The target was a DUF19 domain-containing protein from Araneidae, possibly represented here by a single domain.

Target sequence: MMNLYLKLLHIYLACNLLALAPYFVTSDDSGDETLNFEELEKCFRTVTCDLGDEAFEVTRKCYDILEEENFKFVVNLVKQSAEKAGMQLVADDLDGLHGEYCAFTEEQKTTMYEYNAEPLMDELGAICCNLKKRKQCKNFKSFLRCGLEFVGDFASEGKCQVNGFNK

Starting nanobody (VHH), numbered sequentially rather than by an antibody scheme: QVQLVESGGGLVQAGGSLRLSCAASGFTYSIEYMYWYRQAPGKEREWVAAINSSGDTTRYADSVKGRFTISRDNAKNTVYLQMNSLKPEDTAVYYCNVLAKNRNGRGPNYWGQGTQVTVSA

In silico complex, binder last:
């Protein structure tokens, strides 16, 4: 499995993605403020599946940022990673995909997360290093930033545990 | 009151067949997706099959592909699982699961109480 942190750092440096730096790399002398992406993913699962319809609506707002091309990529990636986890999804809209995702076991959700990480970062790099795709790049970055912000908000409220947000 | 009632389980010899049914009632919105899951003793619940609202798209777990067929009758709000060439490894409680869409999008997942399927060697 590719180290996600090293992949993000490479894309960050190569493609001038400085706007995302505060969400992926934290600086400090404490050593405990570094983001843990496994904890981020587990918090995402909790918010999406376990905290009720109002919490799920926060995640929907992030996915609503995605314009057509980026949305199609994310949907296709979710379907591919679900297949790697041993499940073939039947839904083709956000609400259906989330309902199917939330019925998966924790092991299956972890498998999907591990499969998704590299292709997601590869697409971000491909879009954001291409001057013809600046709008698509900005749109995808806005989606990722939204995701980190809602996870941070729920973690700061104690609804899930993510090191670096539970102050 | 929303209800999902599974039926058709039972004891069958290896190589035999069973047809499971799940009747859904009490929904005020359309049922978009219907699913079968199963849980063997001491194991986690696993997905078996899925069907979309029109019934024209079906999906199966690799362990049952080619042996099981999911179908639905939308007039009756009922989903079926035809299970052929049954193996002892198919022994489990089988659960119906539905996802109904409300006017604001996703409603909760609804689960049935389950029906026992036992396949003897």
């Amino acid at each position: 499995m590719m180290n996600l942190y090293l992949k993000l750092l490479h894309i960050y440096l190569a493609c001038n993605l400085l706007a995302l730096a505060p969400y992926f790399v934290t600086s400090d002398d404490s050593g405990d403020e570094t983001l843990n992406f496994e904890e981020l993913e587990k918090c995402f699962r909790t918010v999406t599946c376990d905290l009720g319809d109002e919490a799920f609506e926060v995640t929907r707002k992030c996915y609503d940022i995605l314009e057509e091309e980026n949305f199609k990529f994310v949907v296709n990636l979710v379907k591919q990673s679900a297949e790697k986890a041993g499940m073939q999804l039947v839904a083709d809209d956000l609400d259906g995909l989330h309902g199917e995702y939330c019925a998966f076991t924790e092991e299956q959700k972890t498998t999907m997360y591990e499969y998704n990480a590299e292709p997601l970062m590869d697409e971000l790099g491909a879009i954001c290093c291409n001057l013809k795709k600046r709008k698509q790049c900005k749109n995808f970055k806005s989606f990722l930033r939204c995701g980190l912000e809602f996870v941070g908000d729920f973690a700061s409220e104690g609804k899930c545990q993510v090191n670096g947000f539970n102050k | 009151q929303v209800q999902l009632v599974e039926s058709g389980g039972g004891l069958v010899q290896a190589g035999g067949s069973l047809r499971l049914s799940c009747a859904a009632s009490g929904f005020t919105y359309s049922i978009e997706y219907m699913y079968w899951y199963r849980q063997a003793p001491g194991k986690e619940r696993e997905w078996v099959a899925a069907i979309n609202s029109s019934g024209d798209t079906t999906r199966y777990a690799d362990s049952v592909k080619g042996r099981f067929t999911i179908s639905r009758d939308n007039a009756k709000n009922t989903v079926y699982l035809q299970m052929n060439s049954l193996k002892p490894e198919d022994t489990a409680v089988y659960y119906c699961n539905v996802l109904a869409k409300n006017r604001n999008g996703r409603g909760p997942n609804y689960w049935g109480q389950g029906t026992q399927v036992t396949v003897s060697a």

All structures and effects described here were predicted by a model rather than measured, and real binding may differ.

The first round combined Y33Q in the nanobody's CDR1 with L99R in CDR3. Y33 had rested against target V90, A91 and G96 and hydrogen-bonded to D93, while L99 lay over target G96 and G99. Predicted binding was reduced, and the variant could not be placed reliably. Flexible polar side chains may have suited this patch of small, nonpolar residues poorly.

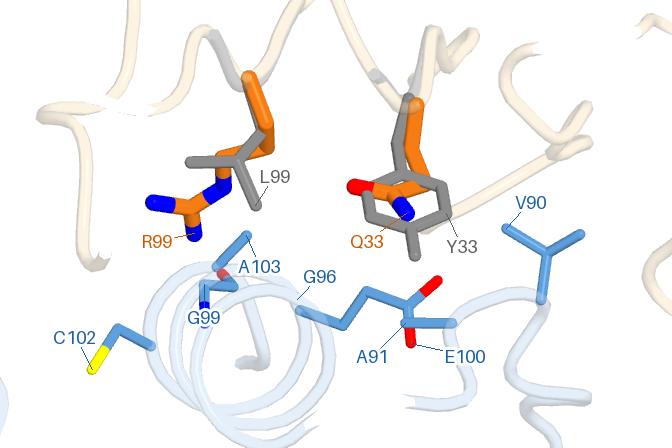
Y33Q and L99R overlaid on the earlier pose near target V90, A91, G96 and G99, with old side chains gray, new ones orange and target residues blue. Throughout, dashed lines are the polar contacts of just the one model drawn; a bond that most other predictions lack is treated as absent in the text.

Round two introduced K101H and G105R into the starting design. K101 had formed a salt bridge with target D93, and G105 grazed target R60 and D95. The modelled interface deteriorated, leaving no dependable pose. Losing either the lysine's charge or the glycine's flexibility could have been responsible.

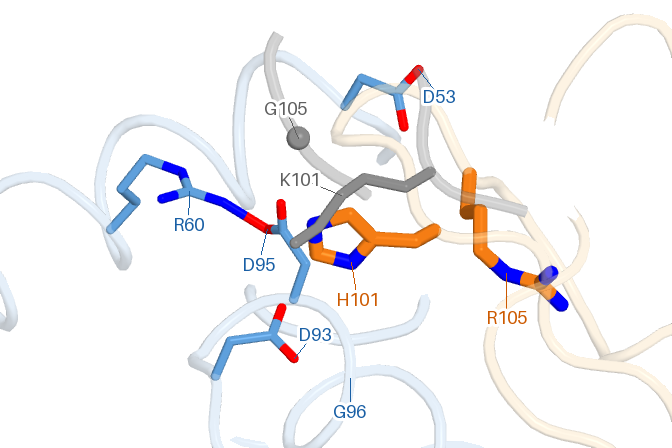
K101H and G105R near target R60, D93 and D95.

In round three, S53T, P108E and N109M were made together. Only N109 had a consistent contact, a hydrogen bond to the backbone of target G99. Predicted binding improved, and this variant became the working design. M109 lay against target G99, E100 and A103, and binder K101 gained a salt bridge with target D95. Both changes plausibly contributed, although no substitution was tested alone.

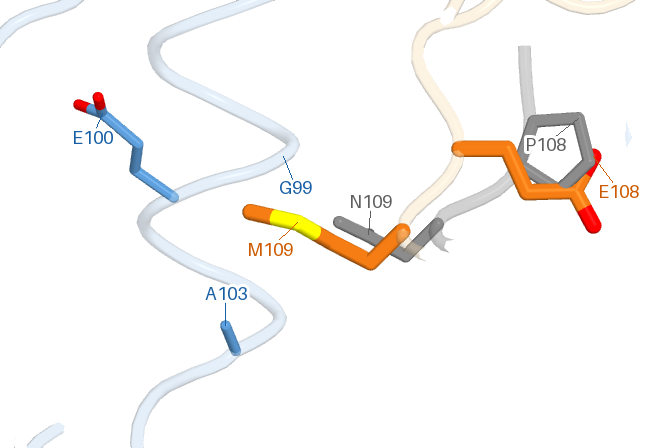
N109M and P108E with target G99, E100 and A103.

Round four paired Y35R with T57V. Y35 had contacted target M87, V90 and E100, hydrogen-bonding to the last, and T57 in CDR2 also touched V90. The pair was expected to hurt binding severely, and its placement was uncertain. Although arginine could in principle pair with E100, it probably replaced the ring's nonpolar contacts poorly.

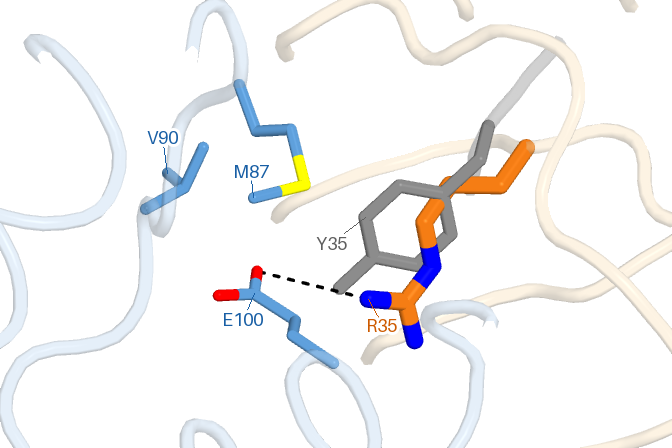
Y35R beside target M87, V90 and E100.

Round five combined Y35R with I51F and L99M. Y35 had lain against target M87, V90 and E100, I51 had brushed V90, and L99 had covered target G96 and G99. Predicted binding was greatly reduced, with no trustworthy pose. The shared Y35R was a likely cause, though its companions could also have contributed.

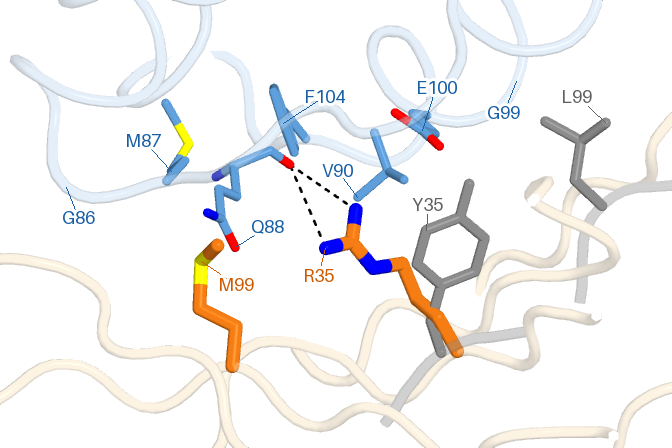
Y35R and L99M near target M87, V90, G99 and E100.

Round six brought G107Y and the reversion M109N. G107 had only skimmed target D95, whereas M109 contacted target G99, E100 and A103. The modelled interface improved markedly, and both substitutions were carried forward. Y107 settled against target D95 and G96, and N109 recovered its hydrogen bond to the G99 backbone. The ring's added surface probably outweighed the loss of two interactions, from binder R59 to the target L89 backbone and from binder K101 to target D95.

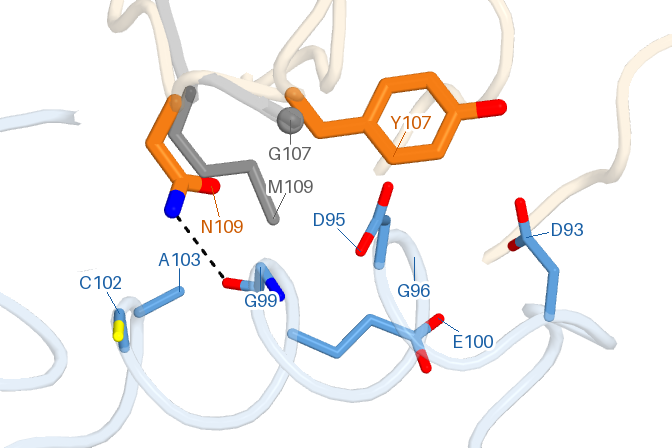
G107Y and M109N with target D95, G96, G99 and A103.

Y33K, R106Y and N109S followed in round seven. In the working design, Y33 touched target V90 and A91 and hydrogen-bonded to D92, while N109 bonded to target G99. R106 lay along target D53 and F56 and formed a salt bridge with E57, close to the like-charged R60. Predicted binding fell sharply. No reliable pose emerged, perhaps because aromatic packing and a salt bridge were removed at once.

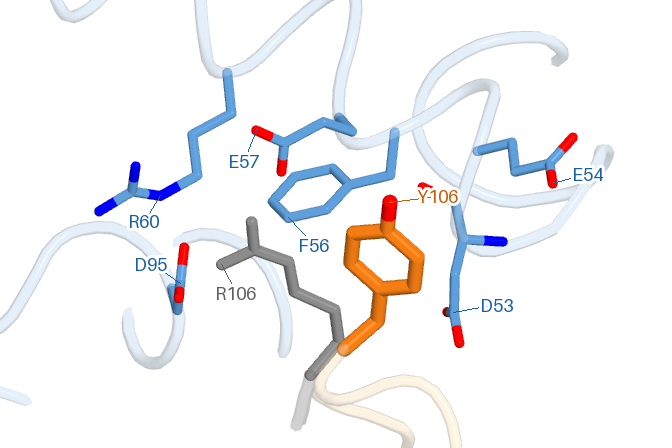
R106Y overlaid on the earlier pose near target D53, F56, E57 and R60.

Round eight replaced two tyrosines through Y35R and Y107R. The first had contacted target M87, V90 and E100, and the second target D95 and G96. The modelled interface deteriorated greatly, and the new contacts could not be assigned. Positive charge appeared to be no substitute for aromatic packing, even beside acidic residues.

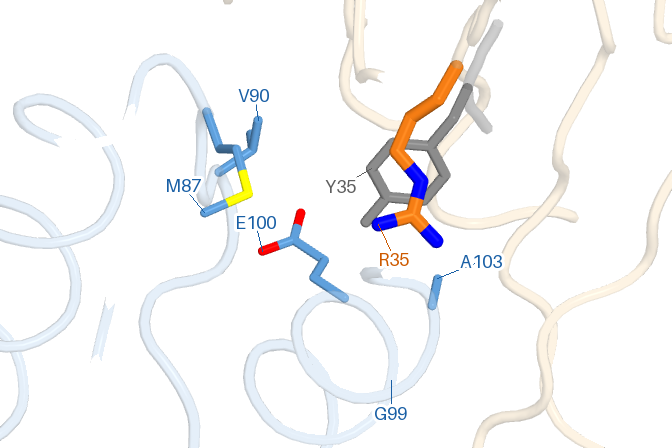
Y35R among target M87, V90, G99 and E100.

Round nine made A50L and T57V, at two CDR2 positions that both touched target V90. These substitutions were expected to hurt considerably, and the model found no convincing placement. Leucine may have crowded V90, or the threonine hydroxyl may have mattered, since both variants carrying T57V fared badly.

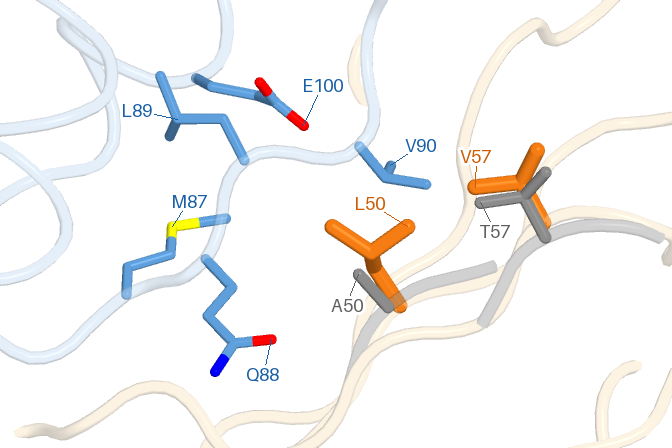
A50L and T57V overlaid on the earlier pose near target Q88, L89 and V90.

In round ten, Y33F accompanied N109D. Y33 had touched target V90 and A91 and hydrogen-bonded to D92, while N109 bonded to the backbone of target G99. Predicted binding was strongly reduced and the pose became uncertain. Each substitution removed a hydrogen-bond donor, and aspartate added negative charge near an acidic surface, either of which could explain the result.

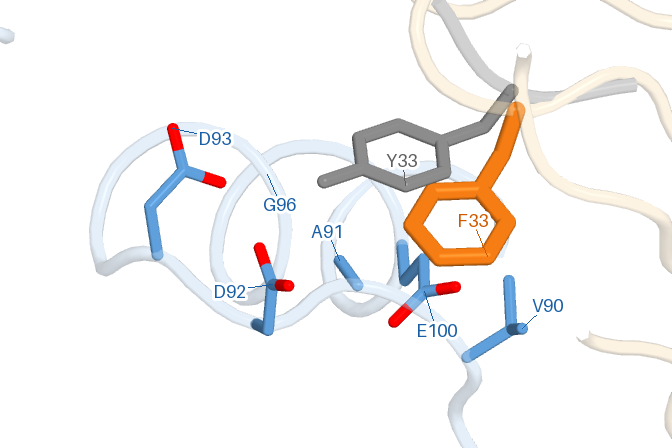
Y33F overlaid on the earlier pose near target V90, A91, D92 and D93.

Round eleven introduced N102D and N109R, replacing asparagines that hydrogen-bonded to target D53 and the G99 backbone, respectively. A large deterioration of the modelled interface followed. R109 kept the backbone bond and reached target A103, but D102 now faced the like charge of D53. Binder N104 lost its bond to D53 and binder R45 its bond to A103, although binder R59 regained one to target L89. Repulsion between the aspartates seemed the likeliest cause.

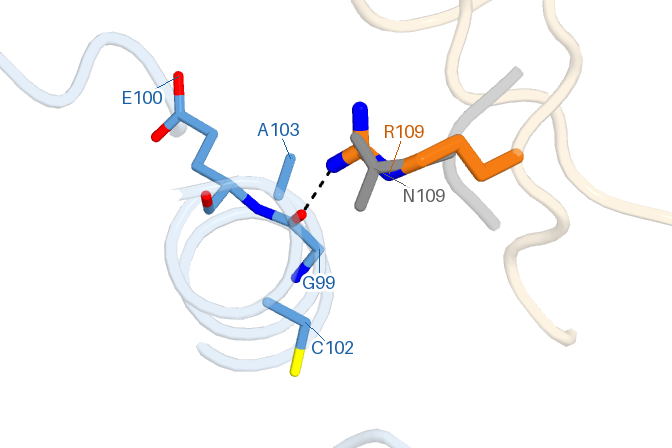
N109R beside target G99, E100 and A103.

Round twelve enlarged two rings with Y33W and Y107W. Y33 had engaged target V90, A91 and D92, and Y107 target D95 and G96. Predicted binding dropped steeply, with no well-defined pose. Tryptophan may have been too bulky at one or both sites.

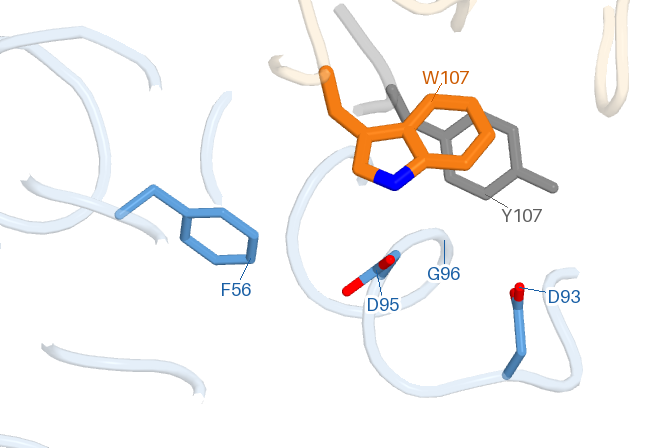
Y107W overlaid on the earlier pose near target D93, D95 and G96.

Round thirteen comprised I51P, N104Q and R106K. I51 had lightly touched target V90, N104 had hydrogen-bonded to target D53, and R106 had engaged target D53, F56 and E57. The modelled interface deteriorated severely. None of the new residues held a consistent contact, and the nanobody shifted, separating its Y33 from target V90 and D92 and its Y35 from target M87. Proline may have distorted CDR2, while the conservative CDR3 replacements may have lacked the required geometry.

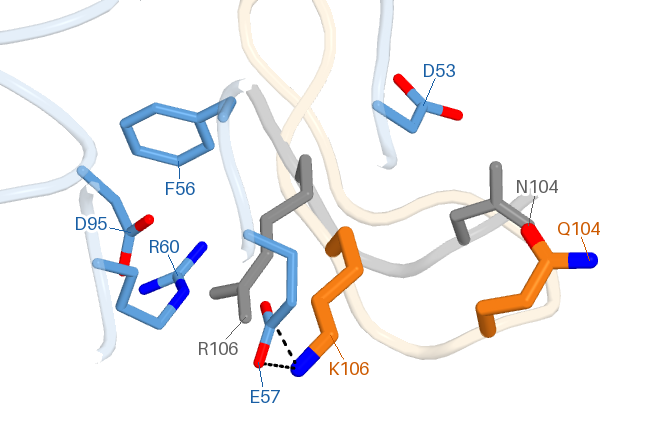
R106K and N104Q near target D53, F56 and E57.

R59H and N102S were tested in round fourteen. R59 had stretched across target Q88 and V90, and N102 had bonded to target D53. Predicted binding was reduced. H59 retained only V90, S102 made no lasting contact, and binder Y33 and Y35 both lost their packing against V90. The shorter side chains probably could not reach all their former partners.

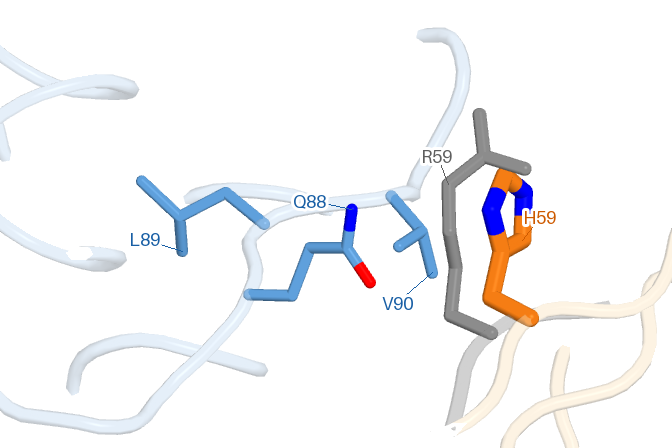
R59H beside target Q88, L89 and V90.

Round fifteen combined N104Y with Y107F. N104 had touched and hydrogen-bonded to target D53, while Y107 covered target D95 and G96. Predicted binding was essentially unchanged, so the working design was kept. Y104 leaned on D53 without the hydrogen bond, and F107 preserved the tyrosine's contacts, suggesting that the ring mattered more than the hydroxyl at position 107.

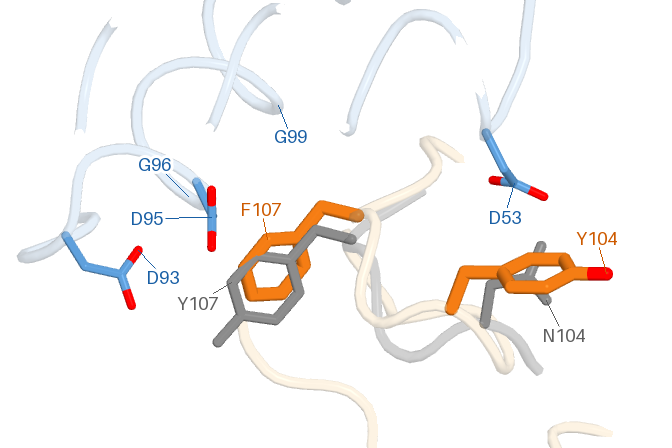
Y107F and N104Y with target D53, D95 and G96.

In round sixteen, S54D was joined by the reversion E108P. Neither old residue had maintained contact with the target. The pair was expected to help, and both entered the working design. The new residues also lacked stable contacts, but binder Y33 gained packing against target G96 and binder Y107 against target D93. Direct contacts therefore did not explain the gain, though proline may have steadied CDR3.

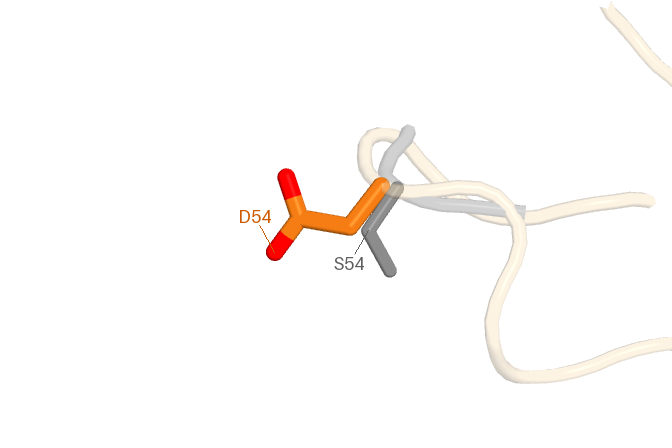
S54D, with no target residue near enough to be drawn.

Round seventeen made N102L and N104Y, replacing two asparagines that hydrogen-bonded to target D53. The modelled interface deteriorated. L102 merely grazed D53 and Y104 only brushed target E57, while binder R106 exchanged its salt bridges with target E57 and D95 for one with D53. Because N104Y had been tolerated alongside Y107F, losing N102, or both amides together, was the more probable cause.

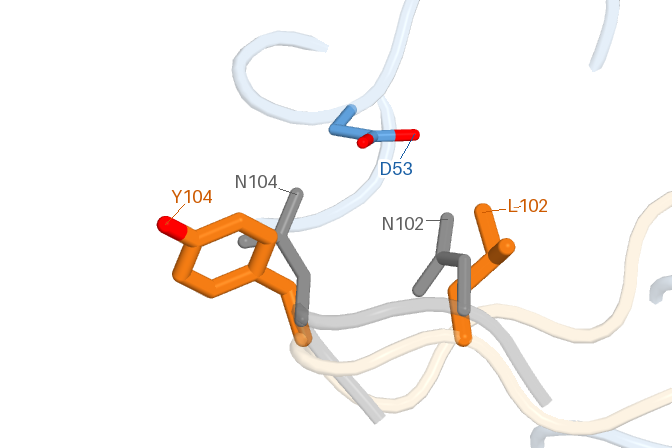
N104Y and N102L near target D53.

The best design overall came from round sixteen. It differed from the start by S53T, S54D and G107Y, and its confidently modelled interface was greatly improved.

Final sequence: QVQLVESGGGLVQAGGSLRLSCAASGFTYSIEYMYWYRQAPGKEREWVAAINTDGDTTRYADSVKGRFTISRDNAKNTVYLQMNSLKPEDTAVYYCNVLAKNRNGRYPNYWGQGTQVTVSA

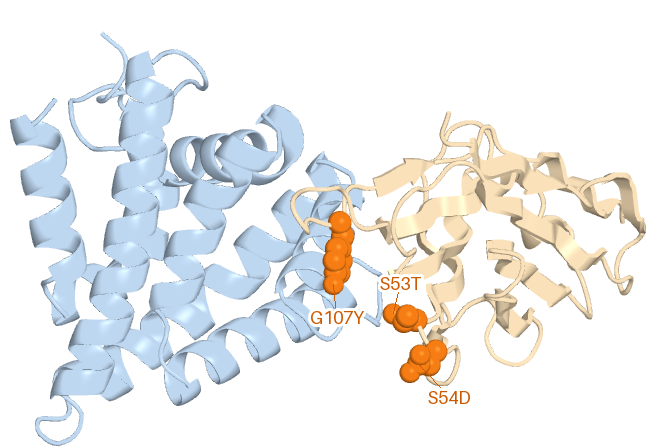
The final complex, with the target pale blue, the nanobody pale orange and the side chains of S53T, S54D and G107Y as orange spheres.

Taken together, the predictions favored a binder that laid aromatic rings over the target's stretch from M87 to E100. This meant tyrosines able to pack and hydrogen-bond at binder positions 33 and 35, and tyrosine or possibly phenylalanine at 107. Around them, binder W47 covered target M87 and Q88, a small A50 joined T57 and R59 around target V90, and L99 lay over target G96 and G99. The favored polar contacts came from asparagine at 102, and less strictly 104, facing target D53, and from arginine at 106 pairing with target E57 and D95. Position 109 accepted asparagine for bonding to the target G99 backbone or, in an earlier design, methionine for packing.

The predictions disfavored variants that replaced the tyrosines with charged residues or tryptophan, enlarged position 50, put proline at 51, or placed aspartate at 102 or 109. Since substitutions were always made in combination, these preferences remained inferences, but they suggested that close fit and well-placed hydrogen bonds served this acidic surface better than added positive charge.